Designing a minibinder for a probable ferredoxin from Blastopirellula

Target, a probable ferredoxin from Blastopirellula (possibly one domain of it): MPNWVRVAAISEVPADGGLERVVAGRIIGLFCVDDRYFAIDGICAHQGGPVGKGGICGAIVTCPWHGWQYDVTSGKHELSEIRQQTFPVERRGDDLFVDMEERS

Starting binder: GRPVIRKRLRARVGDKEVTVILVYSPDDNELNAIIILGDKIIRVTVGNSEESVKKHEEFARLLREKLKNKTFKTVEELEDYLIKFYEEVVVNQ

The two are predicted to dock like this:
């Protein structure tokens, strides 16, 4: 069953980077790509860096600590098989909701 | 590389319970902590050890026991404790 949680106003999401939020005890990074919104795990799989605050170019976020790059639409690391978990995002008016249901 | 190992612990700061997530890797010497207090996220590099993930796993186990009996006045005190305890358990062994 979905667990939709309001996480931010749309206006809070930067155009050139991410918005980091604590949602249901988890750290989530929120991103806007071509007026669509995406959510990924905010703990970088490399060493725990703040990937949710990373700069974004197209769909590719760069973690500020060691420069690991991920596609925010899929969570995939550009150079390996590693993936950041992704979460469904719904726009409801001026607000963003994220489905925090536990899925593999 | 391989994804990091995450160990989720609880600590008390004042009257509040905080989450401490320890983050370390089999392929790396560094142990980092992420402290979640409400909506605040604080990241701290706790230390590093050249030799094995097993030292970091033991640190996490010992830290969990120590945190059960401690209340910190501030998040900064918790941060300082993590660093000091790591030095005692991992570095000075």
């Amino acid at each position: 069953m979905p667990n939709w949680v309001r996480v931010a106003a749309i206006s809070e999401v930067p155009a050139d980077g991410g918005l980091e939020r604590v949602v249901a005890g988890r750290i989530i990074g929120l991103f806007c790509v071509d007026d669509r919104y995406f959510a990924i795990d905010g703990i970088c799989a490399h060493q725990g860096g703040p990937v949710g605050k990373g700069g974004i170019c197209g769909a590719i976020v760069t973690c500020p600590w060691h420069g690991w790059q991920y596609d925010v639409t899929s969570g995939k690391h550009e150079l390996s098989e590693i993936r950041q978990q992704t979460f469904p995002v719904e726009r409801r008016g001026d607000d963003l909701f994220v489905d925090m249901e536990e899925r593999s | 590389g391989r994804p990091v190992i995450r160990k989720r612990l609880r600590a008390r700061v004042g009257d509040k319970e905080v989450t401490v997530i320890l983050v370390y890797s089999p392929d790396d010497n560094e142990l980092n902590a992420i402290i979640i207090l409400g909506d605040k996220i604080i990241r701290v590099t706790v230390g590093n050890s050249e030799e094995s993930v097993k030292k970091h796993e033991e640190f996490a186990r010992l830290l969990r026991e120590k945190l059960k009996n401690k209340t910190f006045k501030t998040v900064e005190e918790l941060e300082d404790y993590l660093i000091k305890f790591y030095e005692e358990v991992v570095v000075n062994q």

All structures and outcomes here are computed, so every statement about binding is a prediction from a modelled interface, not a measurement.

The first design makes the replacement N29G in the binder's third strand, where the asparagine has no stable contact with the target. The calculation favors it, and it becomes the best design so far. Glycine makes no contact either, so the interface doesn't explain the gain. Its backbone freedom may suit this spot beside a loop.

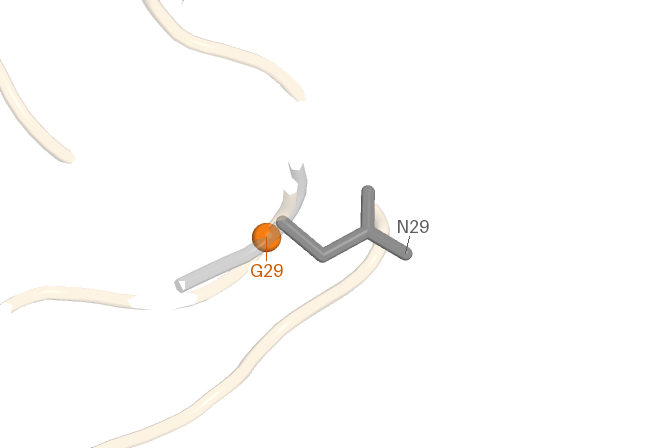
N29G, with no target residue close enough to draw; close-ups show the old side chain in gray, the new one in orange and target residues in blue. The close-ups each come from a single predicted structure, whose polar contacts are dashed; the description keeps to bonds found in a majority of the models.

Next, on top of G29, comes V4Y+V23T+D28T. The binder's loop residue V4 forms a backbone-to-backbone hydrogen bond with target A45 and rests against A45 and Q47. V23, in the second strand, only grazes target Q47 and G48, while D28, in a loop, hydrogen-bonds to Q47. This design is predicted to bind much more weakly and is dropped. Both threonines hydrogen-bond to target Q47, but Y4 keeps only side-chain packing against A45. Losing the backbone bond is a plausible cause, though the three replacements can't be separated.

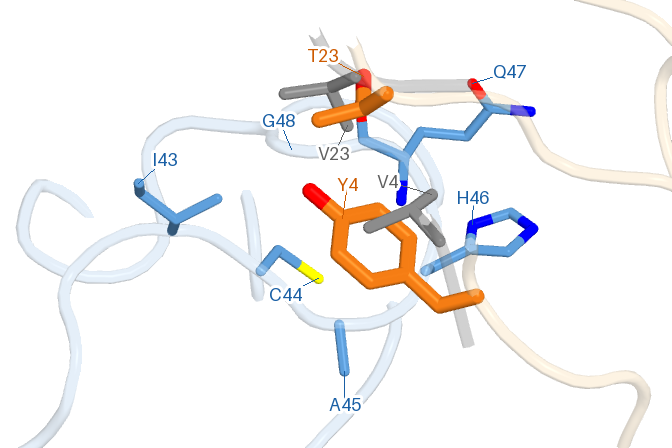
V4Y and V23T beside the target stretch from I43 to G48.

I21M changes a second-strand residue that just brushes target I43. The modelled interaction stays about the same, so I21 remains. Methionine finds no lasting contact. Elsewhere, binder I34 gains packing against target I27 and binder D28 loses its bond to Q47. The original light touch probably contributes little.

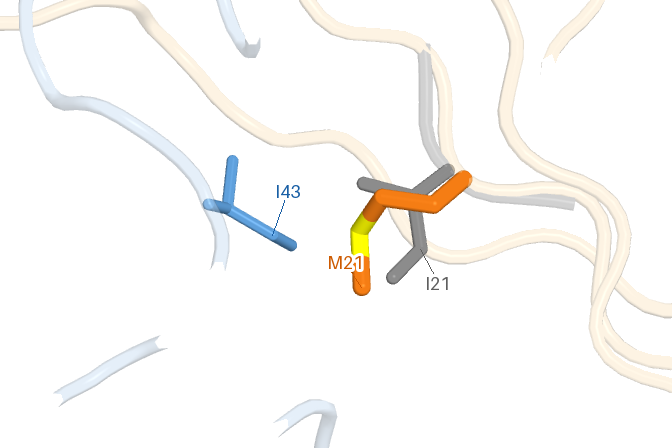
I21M near target I43.

V4N+V23F+R43F revisits V4, at target A45 and Q47, and V23, on the fringe of Q47 and G48. It also replaces R43 in the binder's fourth strand, which forms a salt bridge with target E20, hydrogen-bonds to the backbones of G42 and G48, and lies against P50 and W65. The calculation strongly disfavors the set. N4 keeps the A45 bond and adds one to the target's H46 backbone, and F23 packs against target I43 and G48. But F43 retains only W65, which binder N32 stops touching. The arginine's lost polar bonds are the likeliest cost, although this design doesn't isolate them.

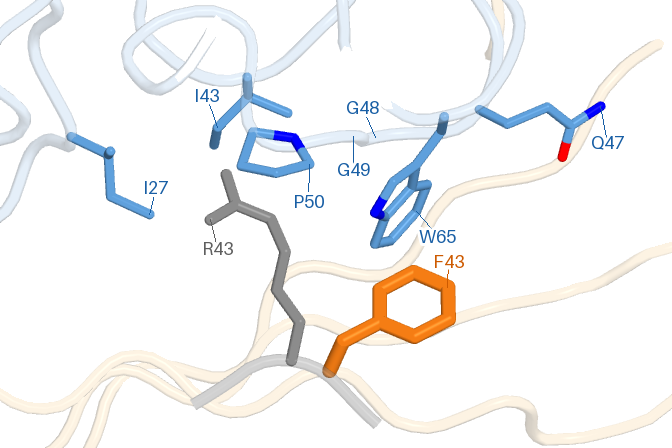
R43F among target I27, I43, G48, P50 and W65.

V4A, on its own, trims the valine that leans on target A45 and Q47 and bonds to the A45 backbone. It is predicted to bind more tightly, and A4 joins G29 in the best design so far. Alanine gives up the packing but keeps the hydrogen bond. That suggests the backbone does the useful work here, and a small side chain lets it settle against the target loop.

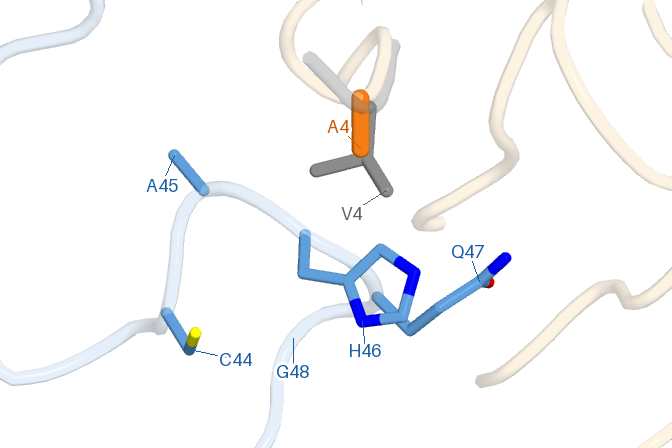
V4A beside target A45, H46 and Q47.

K40E reverses a charge in the binder's fourth strand, at a lysine with no steady hold on the target. The calculation has no real preference, and K40 stays. Glutamate also makes no contact, which probably explains why the sign of the charge matters so little.

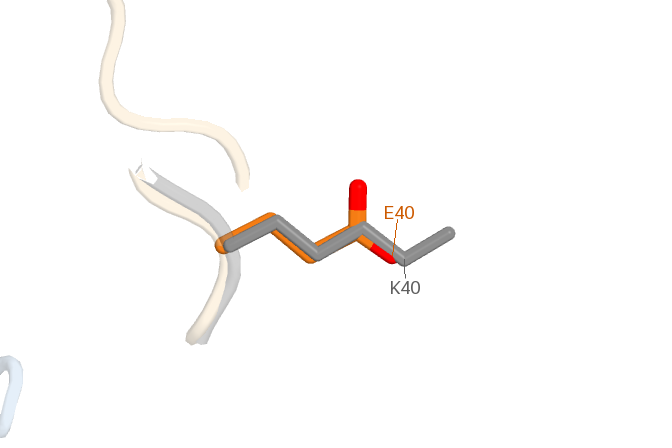
K40E, with no target residue within drawing range.

R43L replaces only the arginine that bonds to target E20, G42 and G48 and packs against P50 and W65. The modelled interaction gets weaker, so arginine is retained. Leucine touches just W65. A hydrocarbon side chain can cover an aromatic ring, but it has nothing to offer a carboxylate or backbone carbonyls, which likely accounts for the loss.

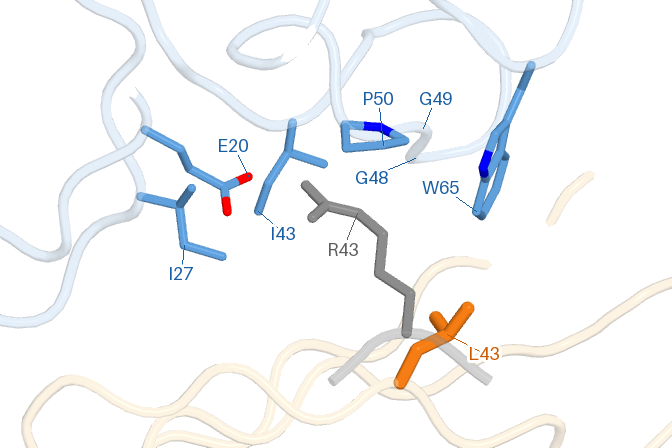
R43L near target E20, G48, P50 and W65.

R64E sits in the binder's first helix, where the arginine doesn't engage the target. Predicted binding is essentially unchanged, and the replacement is set aside. Glutamate doesn't engage it either, so this charge seems too far from the interface to count for much.

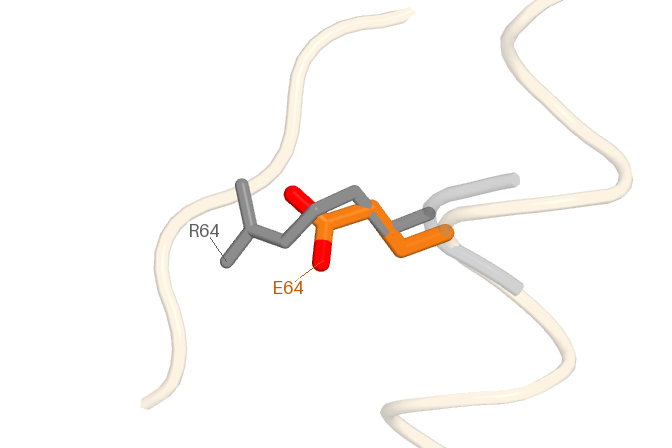
R64E, with no target residue nearby to show.

N48Q lengthens a fourth-strand amide that has no regular partner on the target. The design comes out about level in the calculation, leaving N48 in place. The extra methylene brings no new contact, and the chemistry is otherwise much the same.

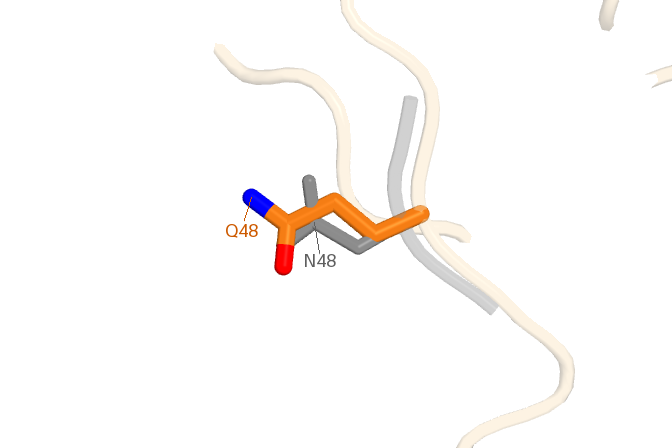
N48Q, with no target residue near enough to appear.

T19I replaces a second-strand threonine that makes no consistent contact with the target. The modelled interaction hardly moves, and T19 is kept. Isoleucine does reach target G25, but a glycine offers little surface to bury, so the added contact may be too small to matter.

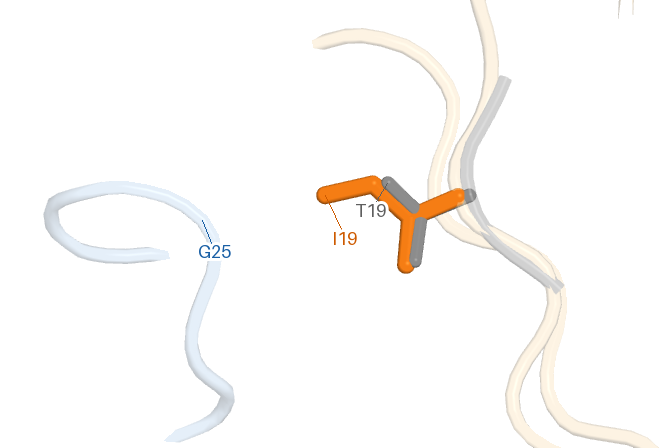
T19I next to target G25.

T45N+R64E+T74S changes the binder's fourth strand, first helix and a loop, at residues that all lack stable target contacts. This combination is favored by the calculation and becomes the best design so far, together with G29 and A4. None of the new side chains makes a stable contact either. Elsewhere, binder D28 gains a hydrogen bond to target H46 and binder E30 packs against Q47, while binder I34 leaves G48. A small shift in how the binder sits may be responsible. R64E alone made no difference earlier, and no single replacement can take the credit.

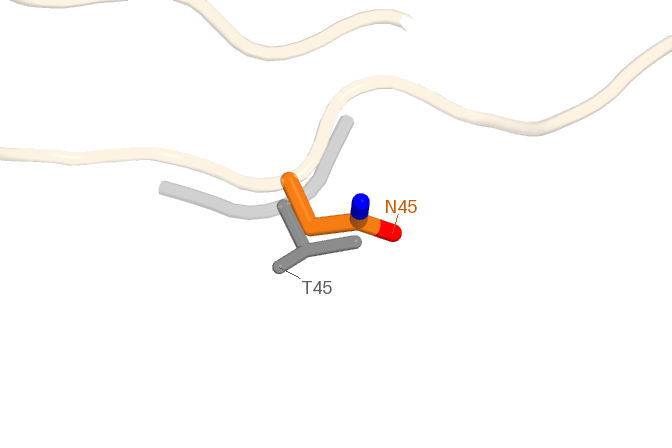
T45N, with no target residue close enough to include.

N32R alters a third-strand asparagine that hydrogen-bonds to the backbone of target Q47 and rests on W65. The design is predicted to bind more weakly and is not kept. Arginine still touches W65 and bonds to Q47, though no longer to its backbone. Binder A4 and S25 pick up contacts along this target loop, but V23 loses G48, D28 loses H46 and E30 loses Q47. The longer side chain probably disturbs a fit that the short amide allows.

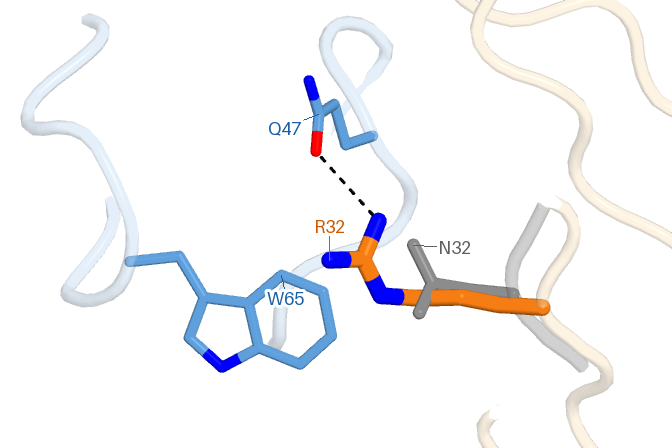
N32R with target Q47 and W65.

With I41M, the residue replaced is a fourth-strand isoleucine packed against target E20, V22 and I27. The modelled interaction gets much weaker, so isoleucine stays. Methionine holds V22 and I27 but loses E20. Binder A4 gains contacts with target H46 and Q47, while binder V23 and D28 lose contacts on that loop, and binder R8 ends up near the like-charged target R26. A flexible, unbranched chain may locate the binder on this patch less well than a compact, branched one.

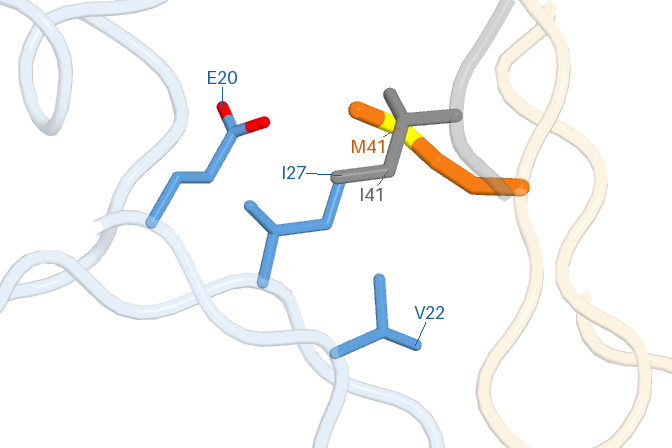
I41M against target E20, V22 and I27.

S25H replaces a second-strand serine that only skims target H46 and Q47. The calculation disfavors it, and S25 remains. Histidine packs against target H46, and binder E30, N32 and I34 gain contacts with H66, Q47 and G48, respectively. However, binder D28 loses its bond to H46. The ring may displace that bond, but the contacts don't clearly explain why so many gains add up to a loss.

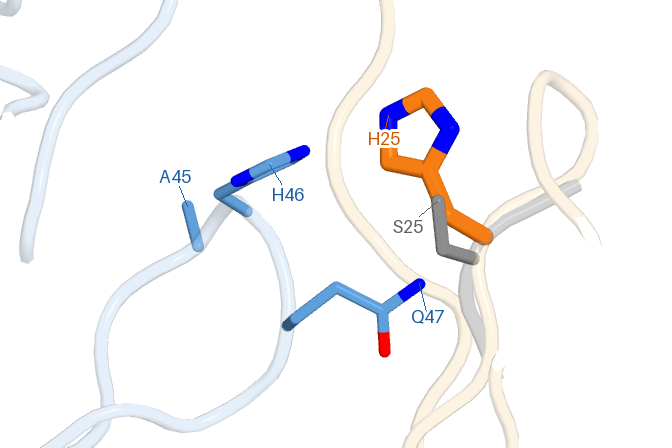
S25H beside target A45, H46 and Q47.

R43E puts an acid in place of the binder arginine that pairs with target E20, bonds to G42 and G48, and covers P50 and W65. Predicted binding is far weaker, and the design is discarded. Glutamate is left with a faint touch on W65, and binder V23 and D28 lose contacts too, although A4 gains some. A carboxylate can't donate hydrogen bonds to backbone carbonyls and would be expected to repel target E20.

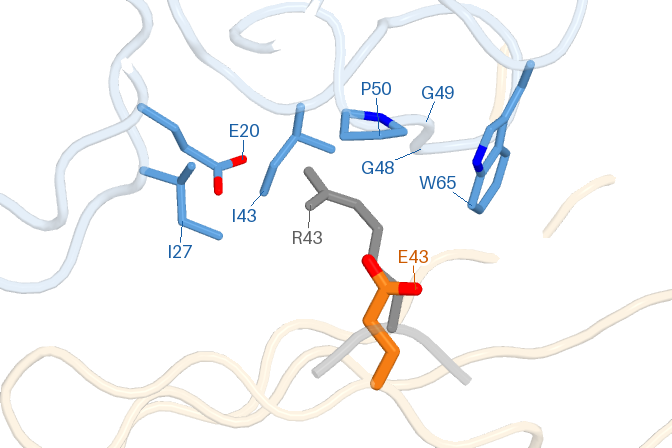
R43E near target E20, G48, P50 and W65.

I41Y returns to the binder isoleucine lying on target E20, V22 and I27. The design is disfavored by the calculation, though less than the methionine version, and I41 is kept. Tyrosine preserves that packing and adds a hydrogen bond to E20. Binder A4 and I36 gain contacts, but V23, D28 and E30 lose some on the target's H46 to G48 stretch, and binder R8 again approaches target R26. The ring's bulk may shift the binder enough to outweigh the new bond.

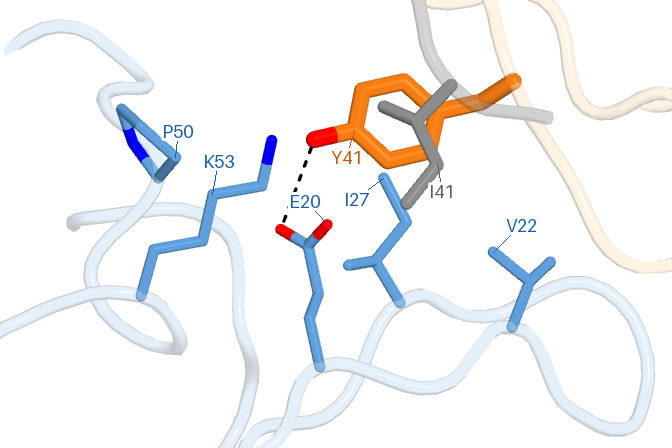
I41Y with target E20, V22, I27, P50 and K53.

A4I enlarges the binder alanine whose contact is the backbone hydrogen bond to target A45. The modelled interaction weakens, so A4 stays. Isoleucine packs against A45 and H46 but loses that bond. Binder R43 gains target G49, while P3 loses I82, R6 loses its bond to the I43 backbone and V23 loses G48. As the valine comparison suggested, bulk here seems to hold the two backbones apart.

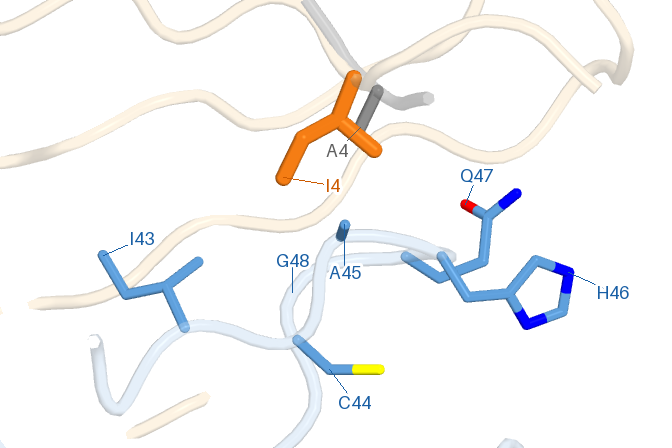
A4I beside target A45, H46 and Q47.

I36L moves the branch point of a third-strand side chain that sits on target V22 and I27. It is predicted to bind more weakly and is left behind. Leucine reaches only I27, and binder D28 loses its bond to target H46. The two residues are equal in size and similarly hydrophobic, so shape is the likely difference.

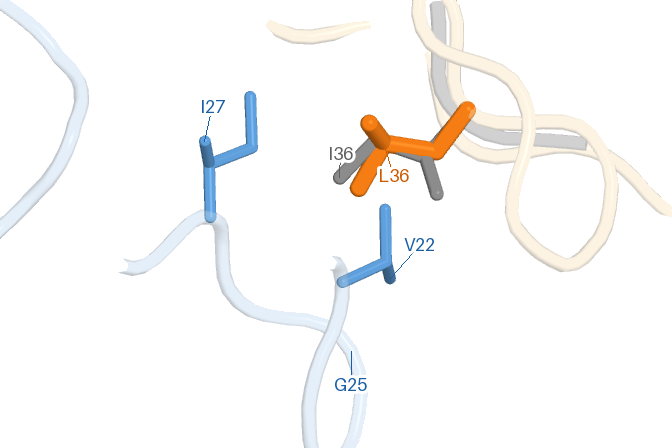
I36L near target V22, G25 and I27.

R43Q puts a neutral amide where the binder's arginine bonds to target E20, G42 and G48 and lies on P50 and W65. The calculation disfavors it heavily, and R43 stays. Glutamine keeps only W65. Binder R6 and V23 also lose contacts, and gains at A4, I21 and S25 don't compensate. Since leucine, glutamate and glutamine all lose the same bonds, the site appears to need arginine's reach, positive charge and hydrogen-bond donors together.

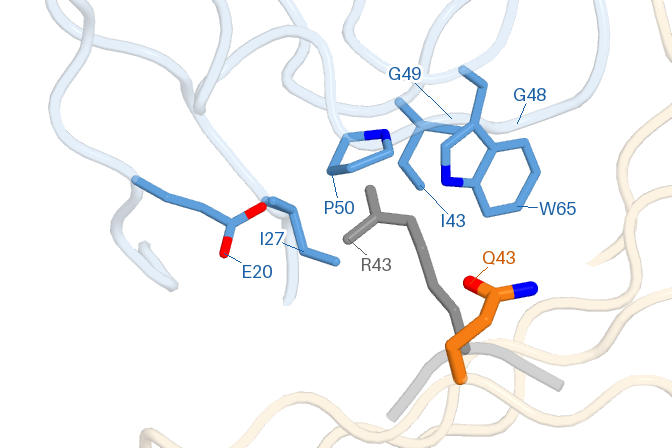
R43Q near target E20, G48, P50 and W65.

The best design overall carries V4A+N29G+T45N+R64E+T74S. It is predicted to bind much more tightly than the starting binder, and its modelled interface is a confident one.

Final binder: GRPAIRKRLRARVGDKEVTVILVYSPDDGELNAIIILGDKIIRVNVGNSEESVKKHEEFARLLEEKLKNKTFKSVEELEDYLIKFYEEVVVNQ

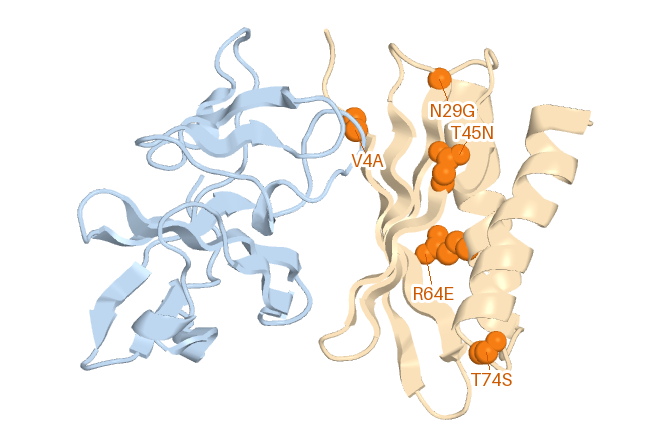
The whole final complex, with the target in pale blue, the binder in pale orange and side chains that differ from the start as orange spheres.

For this target, the predictions favor arginine at binder position 43, joining target E20 to the G42 and G48 backbones while lying on P50 and W65. They favor isoleucine at binder positions 36 and 41 over the target's hydrophobic V22 and I27, where even conservative replacements weaken predicted binding.

Along the target loop from A45 to G48, the calculation prefers small side chains: alanine at binder position 4, which preserves the backbone bond to A45, serine at 25, and asparagine at 32 for the Q47 backbone. Binder D28 adds hydrogen bonds on this loop, with V23 and E30 packing against it, and glycine is favored at 29 despite making no contact. Binder R6, paired with target D41, R8, bonded to the G25 backbone, I34 on target I43, and P3 on I82 complete the modelled interface, though none is tested by replacement.

The predictions argue against removing the arginine at binder position 43, reshaping the isoleucines at 36 and 41, or adding bulk at 4, 25 or 32. An extra contact is a poor trade when it appears to unsettle the backbone hydrogen bonds and close packing already in place.